# A minibinder against an Agathobacter adenosylcobinamide kinase

The target was the bifunctional adenosylcobinamide kinase/adenosylcobinamide-phosphate guanylyltransferase from Agathobacter, or possibly one domain of it. The binder was a helical miniprotein of 92 residues.

Target sequence: MSVTKQEKSKMTVLVIGGSGSGKSSFAEDILEKFPESRKYYIATMQIYDEEGKKKVERHRRIRKEKGFFTIESPTDVHKNCIKADIKKKDSAAILECISNLVANEMFKEDVIYDRDTVAEKVKSDLCEMISEFNDIVIVSNNVFDDGIDYDDTTTAYISAMGEINRFLAQNADEVHEVVAGIPIQIK

Starting binder sequence: SIEEQAEELVEALAEARSEENNDQEEWDDLIEKFLERGKDNPEIMREVVRQLEIQGVDTTDVLNSAAQFVSENGDKDGPDTFKFLVQLLNSD

Here is the predicted structure of the unmutated complex.
């Protein structure tokens, strides 16, 4: 066992999986194994109903009991991380999830942003956000990857998702796909 | 109750899922009902998905169809509905 502590290289991990795949549990296990003493959960879901509110409150309590800090960031992930005054050398994070983040950025209250604007904004925000942590795991999926022709708006969302996922995969140190509870490392 | 309001639609969706693609208009009508019942109460959508999962029905087809319907129709509340459907599609 090495007793020499050096500045750790940054670790960026991408975890991709479908609904019910077990991707969240796998990604949380990665977060817990990061060596940093401060663990942040960056949550991108919004509250739409009473059950959603109960779920968010339950998750906040569980994370607080584990010593995790929660950052609520449906949009603007870098700006919201700056507000948390993160101490990079001691901090690791999980972002859950890209699919919600992209939908929230594209479909805002008064405007639907075009595909290129969303893809560029989210990629820029993610680069800046990643730099705020020493280690990070990012959760995503391939929603609507079924070969069906969709209308222009849904196609724009799918296209933005594809570009952002490729960007993350190219820049991540590890990429894992979780299928039926089984993680497969593909990078 | 939310459970009771979901039950009829769940039975219809499950039955339509068990039949080979023989009536797209019926499927579209069921998807429209799914969305209309959830328009003012998204908890109904969540409960329909939960009950379908218990029956072993593939909920992705329902949710994808609903998202397509919302996107095509341009309803003012459509963007919030689309985002909620994406959240349901990402559930673990």
């Amino acid at each position: 066992m090495s007793v020499t502590k050096q500045e750790k290289s940054k670790m960026t991990v991408l975890v991709i999986g479908g609904s019910g795949s077990g991707k969240s549990s796998f990604a949380e296990d990665i977060l817990e194994k990061f060596p940093e003493s401060r663990k942040y959960y960056i949550a991108t879901m919004q509250i739409y109903d009473e059950e959603g509110k109960k779920k968010v409150e339950r998750h906040r309590r569980i994370r607080k009991e584990k010593g995790f800090f929660t950052i609520e960031s449906p949009t603007d992930v870098h700006k919201n991380c700056i507000k948390a005054d993160i101490k990079k050398k001691d901090s690791a994070a999980i972002l859950e999830c890209i699919s919600n983040l992209v939908a929230n950025e594209m479909f805002k209250e008064d405007v639907i942003y075009d595909r290129d604007t969303v893809a560029e904004k989210v990629k820029s925000d993610l680069c800046e956000m990643i730099s705020e942590f020493n280690d990070i795991v990012i959760v995503s999926n391939n929603v609507f990857d079924d070969g069906i022709d969709y209308d222009d708006t849904t196609t724009a969302y799918i296209s933005a998702m594809g570009e952002i996922n490729r960007f993350l995969a190219q820049n991540a140190d590890e990429v894992h796909e979780v299928v039926a509870g089984i993680p497969i490392q593909i990078k | 109750s939310i459970e009771e309001q979901a039950e009829e639609l769940v039975e219809a969706l499950a039955e339509a899922r068990s039949e080979e693609n023989n009536d797209q208009e019926e499927w579209d009508d069921l998807i429209e009902k799914f969305l209309e019942r959830g328009k003012d109460n998204p908890e109904i959508m969540r409960e329909v998905v939960r009950q379908l999962e218990i029956q072993g029905v593939d909920t992705t087809d329902v949710l994808n169809s609903a998202a397509q319907f919302v996107s095509e129709n341009g309803d003012k509340d459509g963007p919030d509905t689309f985002k909620f459907l994406v959240q349901l599609l990402n559930s673990d």

The site on the target included a glycine-rich loop and the start of the following helix (G18 to S25), a stretch from M45 to K55, and a largely nonpolar surface around A103, F107, F144 and Y157. The binder met it with helices 3, 4 and 5 and a short C-terminal tail.

All structures and effects were computed rather than measured, each effect resting on how a structure prediction model scored the interface. A script chose the swaps, and each candidate was built on the best design so far and compared with it. Swaps always refer to binder residues.

## Helix 3 and the C-terminal end

P42->R/E43->N/R46->H/V86->Q ranked far lower than the starting design. On binder helix 3, R46 had formed a salt bridge with target D49, E43 had hydrogen-bonded to the backbone of target E50 and E51, and P42 had only grazed the site. On helix 5, V86 had sat against target S99, A103, F144 and Y157. The candidate could not be placed reliably, so its new contacts were unknown. A polar glutamine in that mostly nonpolar pocket was a plausible cost, as was removing the arginine.

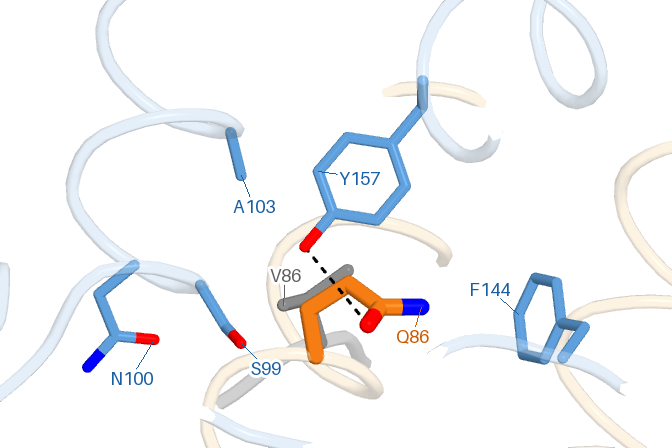
Binder V86->Q, with the old side chain in gray, the new one in orange, and target S99, N100, A103, F144 and Y157 in blue. Only one of the repeated predictions is pictured each time, with dashes for its possible hydrogen bonds; a bond that most other predictions lack is treated as absent in the text.

R46->D/Q68->H/D92->S was a poorer predicted binder. The binder's terminal D92 had hydrogen-bonded to the target backbone from G20 to S24 and paired with target K23. Loops of this kind commonly cradle a phosphate, and a carboxylate can fill a similar role, but S92 made no lasting contact. Binder D46 lost the salt bridge to target D49, while H68 on helix 4 kept the hydrogen bond to the backbone of target D149. The lost charge pairs probably mattered most, though their shares could not be separated.

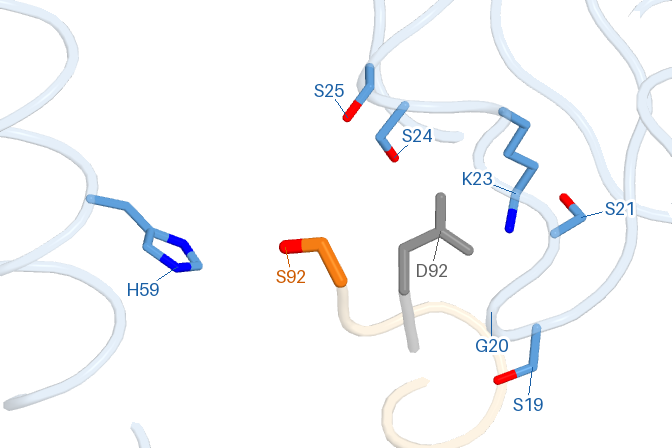
Binder D92->S beside target S19, G20, S21, K23 and S24.

## The nonpolar face of helix 5

With F82->Y/Q87->N, the design ranked far lower. Binder F82 had nestled among target F107, F144, T154 and Y157, while Q87 had lain against target M45 and Y48 and hydrogen-bonded to the backbone of Q46. No dependable complex emerged after the swaps. Both were chemically modest, but the added hydroxyl may have lacked room, and the shorter amide may have fallen short of its partner.

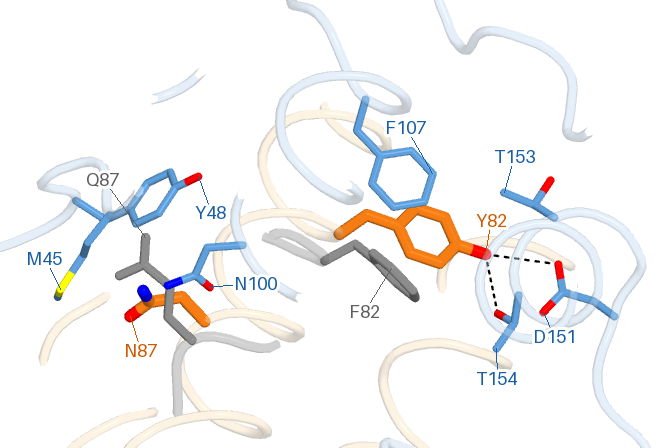
Binder F82->Y/Q87->N with target M45, Y48, N100, F107 and T154.

F82->K/F84->N/L89->V also gave a much poorer predicted binder. Besides removing the ring at binder position 82, it took away F84, which had rested on target Y48, and shortened L89, which had touched target V143 and F144. The resulting binding mode was uncertain. Trading aromatic rings for charged and polar groups probably left helix 5 ill matched to the target's own rings.

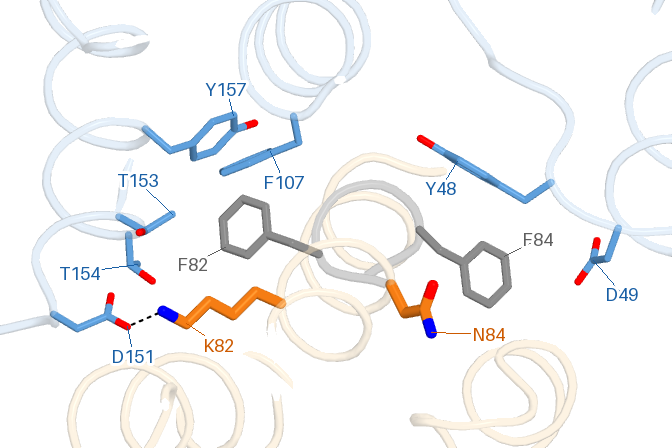
Binder F82->K/F84->N with target Y48, D49, F107, T154 and Y157.

The candidate A67->K/K83->L/L89->Y ranked far below the starting design. Binder A67 and L89 had both touched target F144, and K83 had stretched along target A103, N104 and F107, hydrogen-bonding to the F107 backbone. A leucine side chain cannot make that bond, and the larger residues at 67 and 89 may have crowded target F144. Without a trustworthy pose, these remained inferences.

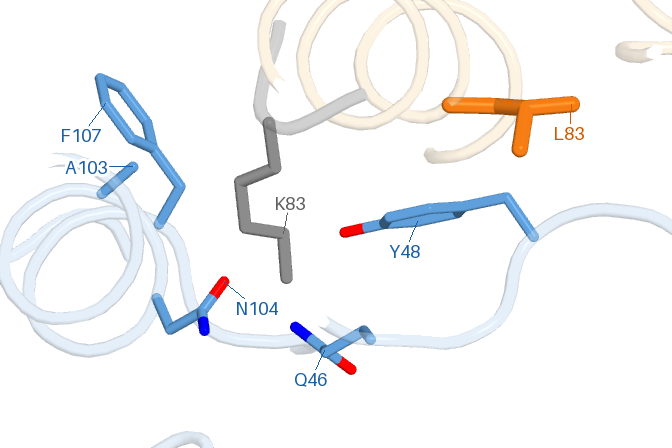
Binder K83->L, laid onto the earlier design's pose, near target Q46, Y48, A103, N104 and F107.

A much poorer predicted binder came from S71->A/E72->R/F84->L/L89->E. On binder helix 4, S71 had hydrogen-bonded to target D151 and T154, and E72 had leaned on D151. The swaps removed that hydroxyl and the ring facing target Y48, and put an acid where leucine had met target V143 and F144. Any of these could have hurt, and the model settled on no clear arrangement. The starting design remained the best so far.

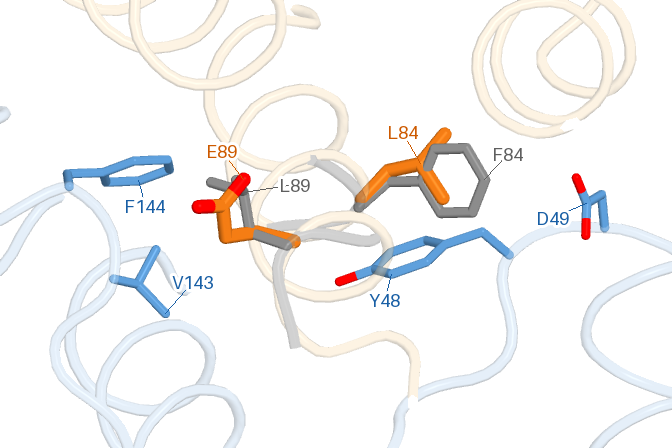
Binder L89->E/F84->L with target Y48, D49, V143 and F144.

## The glycine-rich loop and other polar contacts

Q68->A/K76->P/S91->E ranked higher, and all three swaps were carried forward. In the binder's tail, E91 kept the backbone hydrogen bond to target G20 and added a salt bridge to target K55, which a short, neutral serine could not offer. Binder A68 still touched target Y150 but gave up the bond to the D149 backbone, and position 76 had no stable contact before or after. Elsewhere, binder F84 gained contact with target D49 and L89 lost target F144. The new salt bridge was the likeliest benefit, although no candidate isolated it.

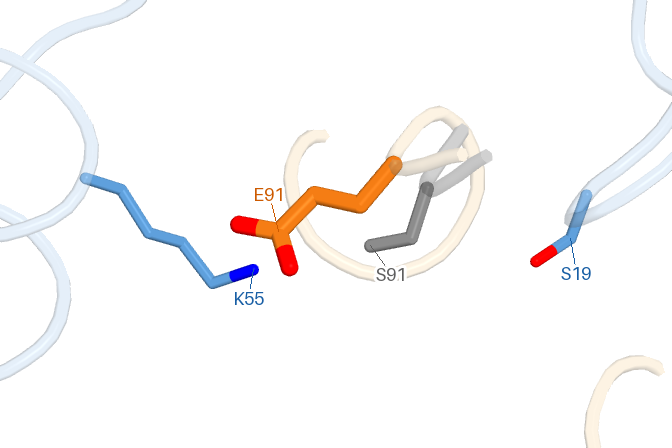
Binder S91->E with target S19 and K55.

On that new background, S71->A/F84->I ranked far lower. Binder A71 could not make the serine's hydrogen bonds to target D151 and T154, and hardly reached either residue. Binder I84 stayed against target Y48 but lost D49, and V86 came away from target Y157. Contacts gained elsewhere, including a hydrogen bond from binder K83 to target Q46, evidently did not compensate. In this pose, the hydroxyl, the flat ring or both seemed to help seat the helices.

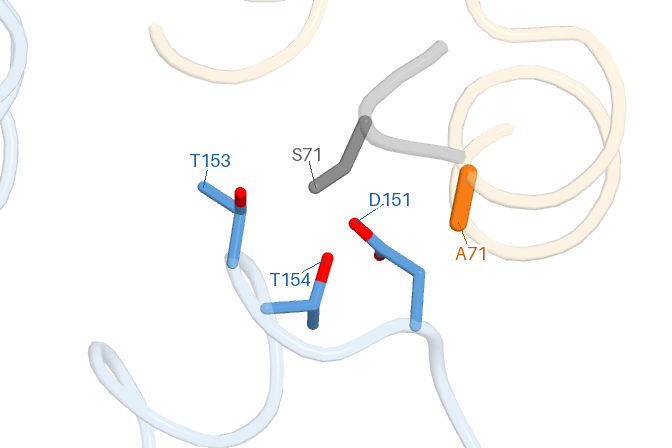
Binder S71->A facing target D151, T153 and T154.

A67->S/Q87->R/N90->E was a far poorer predicted binder. Binder N90 had fitted against target C97 and hydrogen-bonded to S99 and N141, while Q87 had lain among target M45, Y48 and N100. Longer, charged side chains may have been hard to accommodate there, and binder S67 added polarity where alanine had met target F144. The predicted complex was too uncertain to distinguish these explanations.

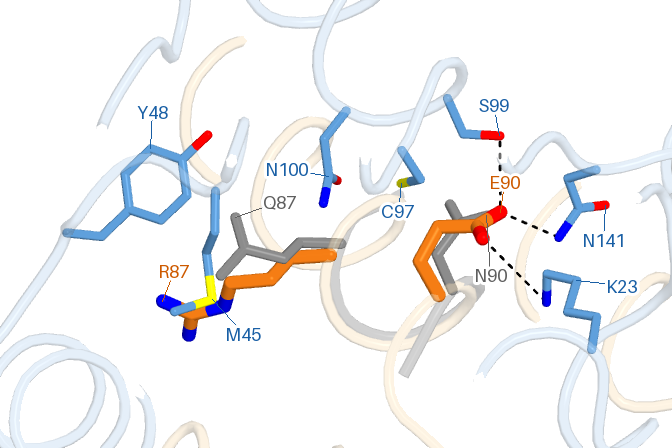
Binder N90->E/Q87->R among target K23, M45, Y48, C97, S99, N100 and N141.

P79->A/N90->S made a better predicted binder and became the best design so far. Binder A79 touched target F107 as the proline had. Binder S90 kept the backbone hydrogen bond to target K23 but shed the asparagine's contacts with target C97, S99 and N141, which were therefore dispensable here. Binder S71 and P76 gained contacts with target T153 and D110, respectively. A small residue at 90 may have let the helix settle more easily, but the contacts did not clearly explain the gain.

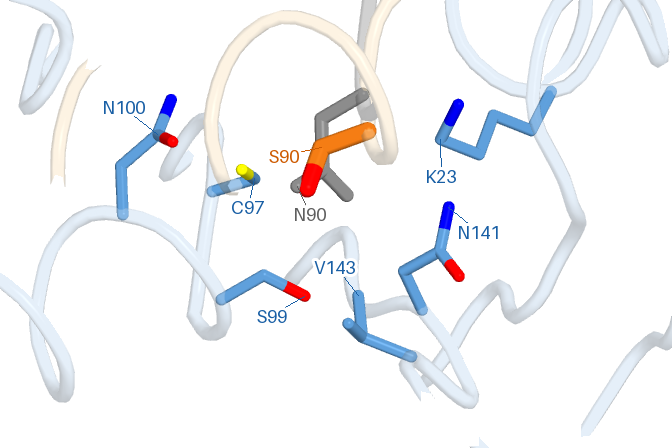
Binder N90->S near target K23, C97, S99 and N141.

## Around target F107

The swaps A67->F/A79->F/K83->H ranked far lower together. Binder F67 lay against target M106, F107, T155 and A156, whereas alanine had touched F144. Binder F79 reached target I112 as well as F107, and H83 hydrogen-bonded to target Y48 and the backbone of A103 and F107 but lost N104. Binder E43 lost its contacts with target D49 and E50. The added contacts did not account for the drop, though so many rings around target F107 may have displaced the binder.

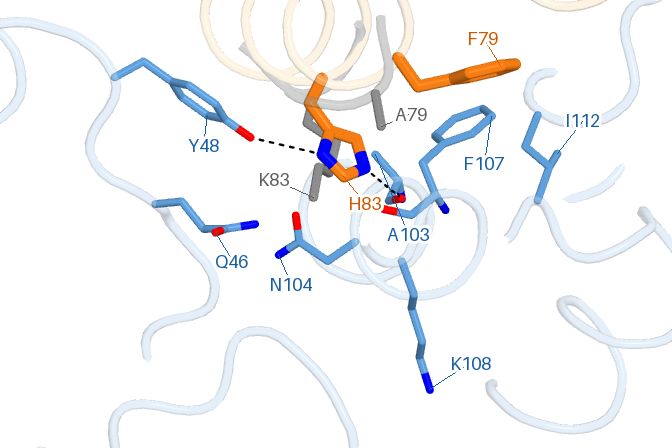
Binder K83->H/A79->F with target Y48, A103, N104, F107 and I112.

F82->D/K83->R/Q87->E/D92->E yielded a much poorer predicted binder, with no reliable placement on the target. An acid replaced the binder ring that had met target F107, F144 and Y157, probably at a high cost for burying charge. Binder E87 put another charge where glutamine had bonded to the target Q46 backbone, and E92 lengthened the side chain that had fitted the glycine-rich loop. The effect of R83 could not be read in this company.

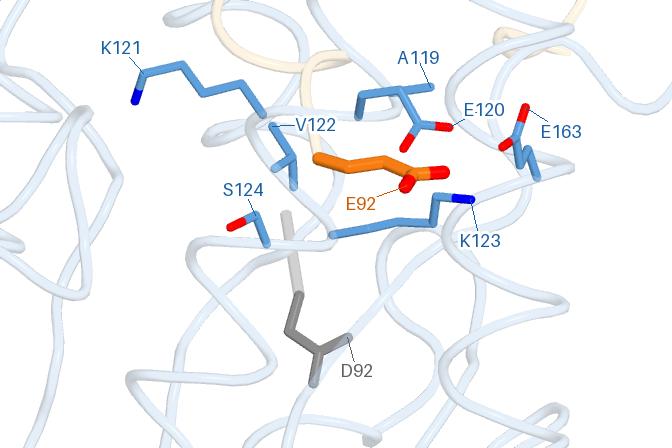
Binder D92->E, laid onto the earlier design's pose, with target A119 to S124 and E163 drawn.

## Helix 4 and its neighbours

The single swap T60->N ranked higher and was kept. Binder T60 had made no consistent contact, and N60 only brushed target F144 and D145, too little to explain the gain directly. Binder V70 gained contact with target F107, while E43 lost target D49 and E50. Helix 4 appeared to have shifted: binder N64 now lay on target I158, and S71 had left target D151 and T154 for the edge of F107 and I112. The benefit may have come from that repositioning.

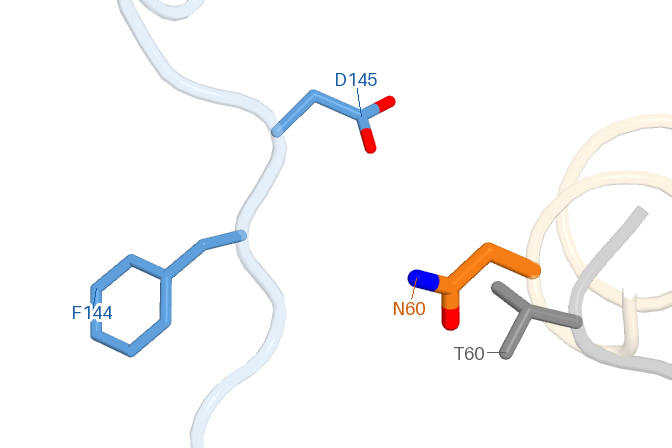
Binder T60->N near target F144 and D145, with the old binder laid onto the new pose.

R46->A/L63->I/A68->F/V70->L ranked far below the best design so far. On helix 4, binder I63 made closer contact with target F144 and Y157, F68 met target T154, and L70 stayed on target F107. Binder A46, however, lost the arginine's salt bridges to target D49 and E51, and F84 also lost target D49. Every candidate that replaced R46 ranked lower, which suggested that this acidic patch favored a positive partner, although each carried other swaps too.

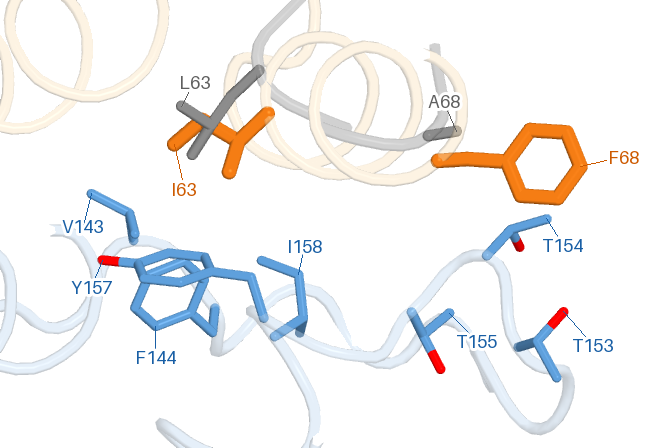
Binder L63->I/A68->F with target F144, T154, T155, Y157 and I158.

N22->F/N64->G/S71->I/K83->R was a better predicted binder, and its swaps were retained. Binder R83 preserved the lysine's contacts with target A103, N104 and F107, and added contact and a hydrogen bond with target Y48, plausibly through its broader guanidinium group. Binder I71 rested on target F107, a suitable nonpolar partner now that this position no longer bonded to D151 and T154. Binder G64 largely let go of target I158, and F22 made no persistent contact. Elsewhere, binder E53 hydrogen-bonded to target S19, A67 met target F107 and P42 met target D49. R83 and I71 were plausible contributors, but neither was tested alone.

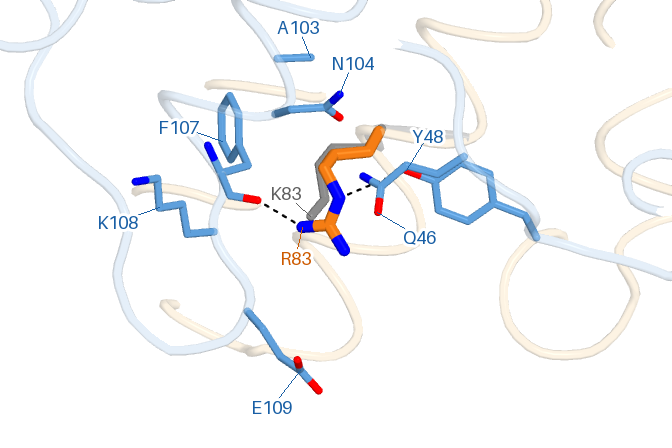
Binder K83->R with target Q46, Y48, A103, N104 and F107.

## The whole interface

The best design overall carried N22->F/T60->N/N64->G/Q68->A/S71->I/K76->P/P79->A/K83->R/N90->S/S91->E. It ranked far higher than the start, and its interface was predicted with confidence.

Final binder sequence: SIEEQAEELVEALAEARSEENFDQEEWDDLIEKFLERGKDNPEIMREVVRQLEIQGVDTNDVLGSAAAFVIENGDPDGADTFRFLVQLLSED

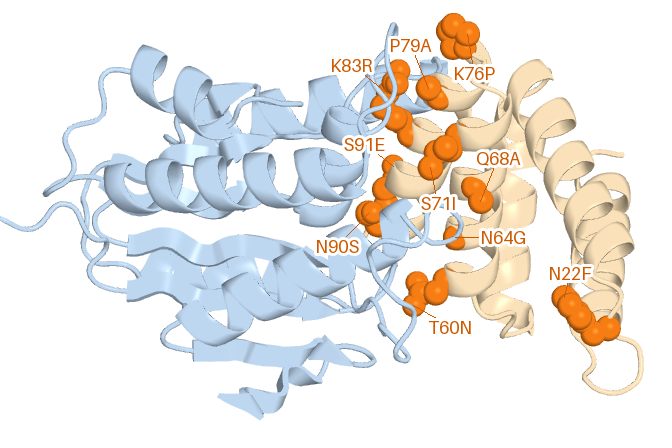
The whole final complex, with the target in pale blue, the binder in pale orange and side chains that differ from the start as orange spheres.

The predictions favored an acidic binder tail, with D92 in the target's glycine-rich loop beside K23 and E91 paired with target K55, preceded by a small, neutral residue at 90. They also favored a positive side chain at binder position 46, facing target D49 and E51.

Helix 5 carried the core of the modelled interface. The preferred residues were phenylalanine at 82 against target F107 and Y157, phenylalanine at 84 against target Y48, a compact nonpolar residue at 86, glutamine at 87 reaching the target Q46 backbone, and a long, positive hydrogen-bond donor at 83. On helix 4, the predictions favored asparagine at 60 and small or aliphatic residues at 67, 70 and 71, which joined binder A79 around target F107. The preference at 71 appeared to depend on where that helix sat.

The predictions disfavored candidates that put polar or charged groups at binder positions 82 or 86, charge at 87, 89 or 90, or bulk at 67, and those that removed R46, F84 or D92. Because only T60->N was tested alone, the other preferences were inferred from combinations of swaps.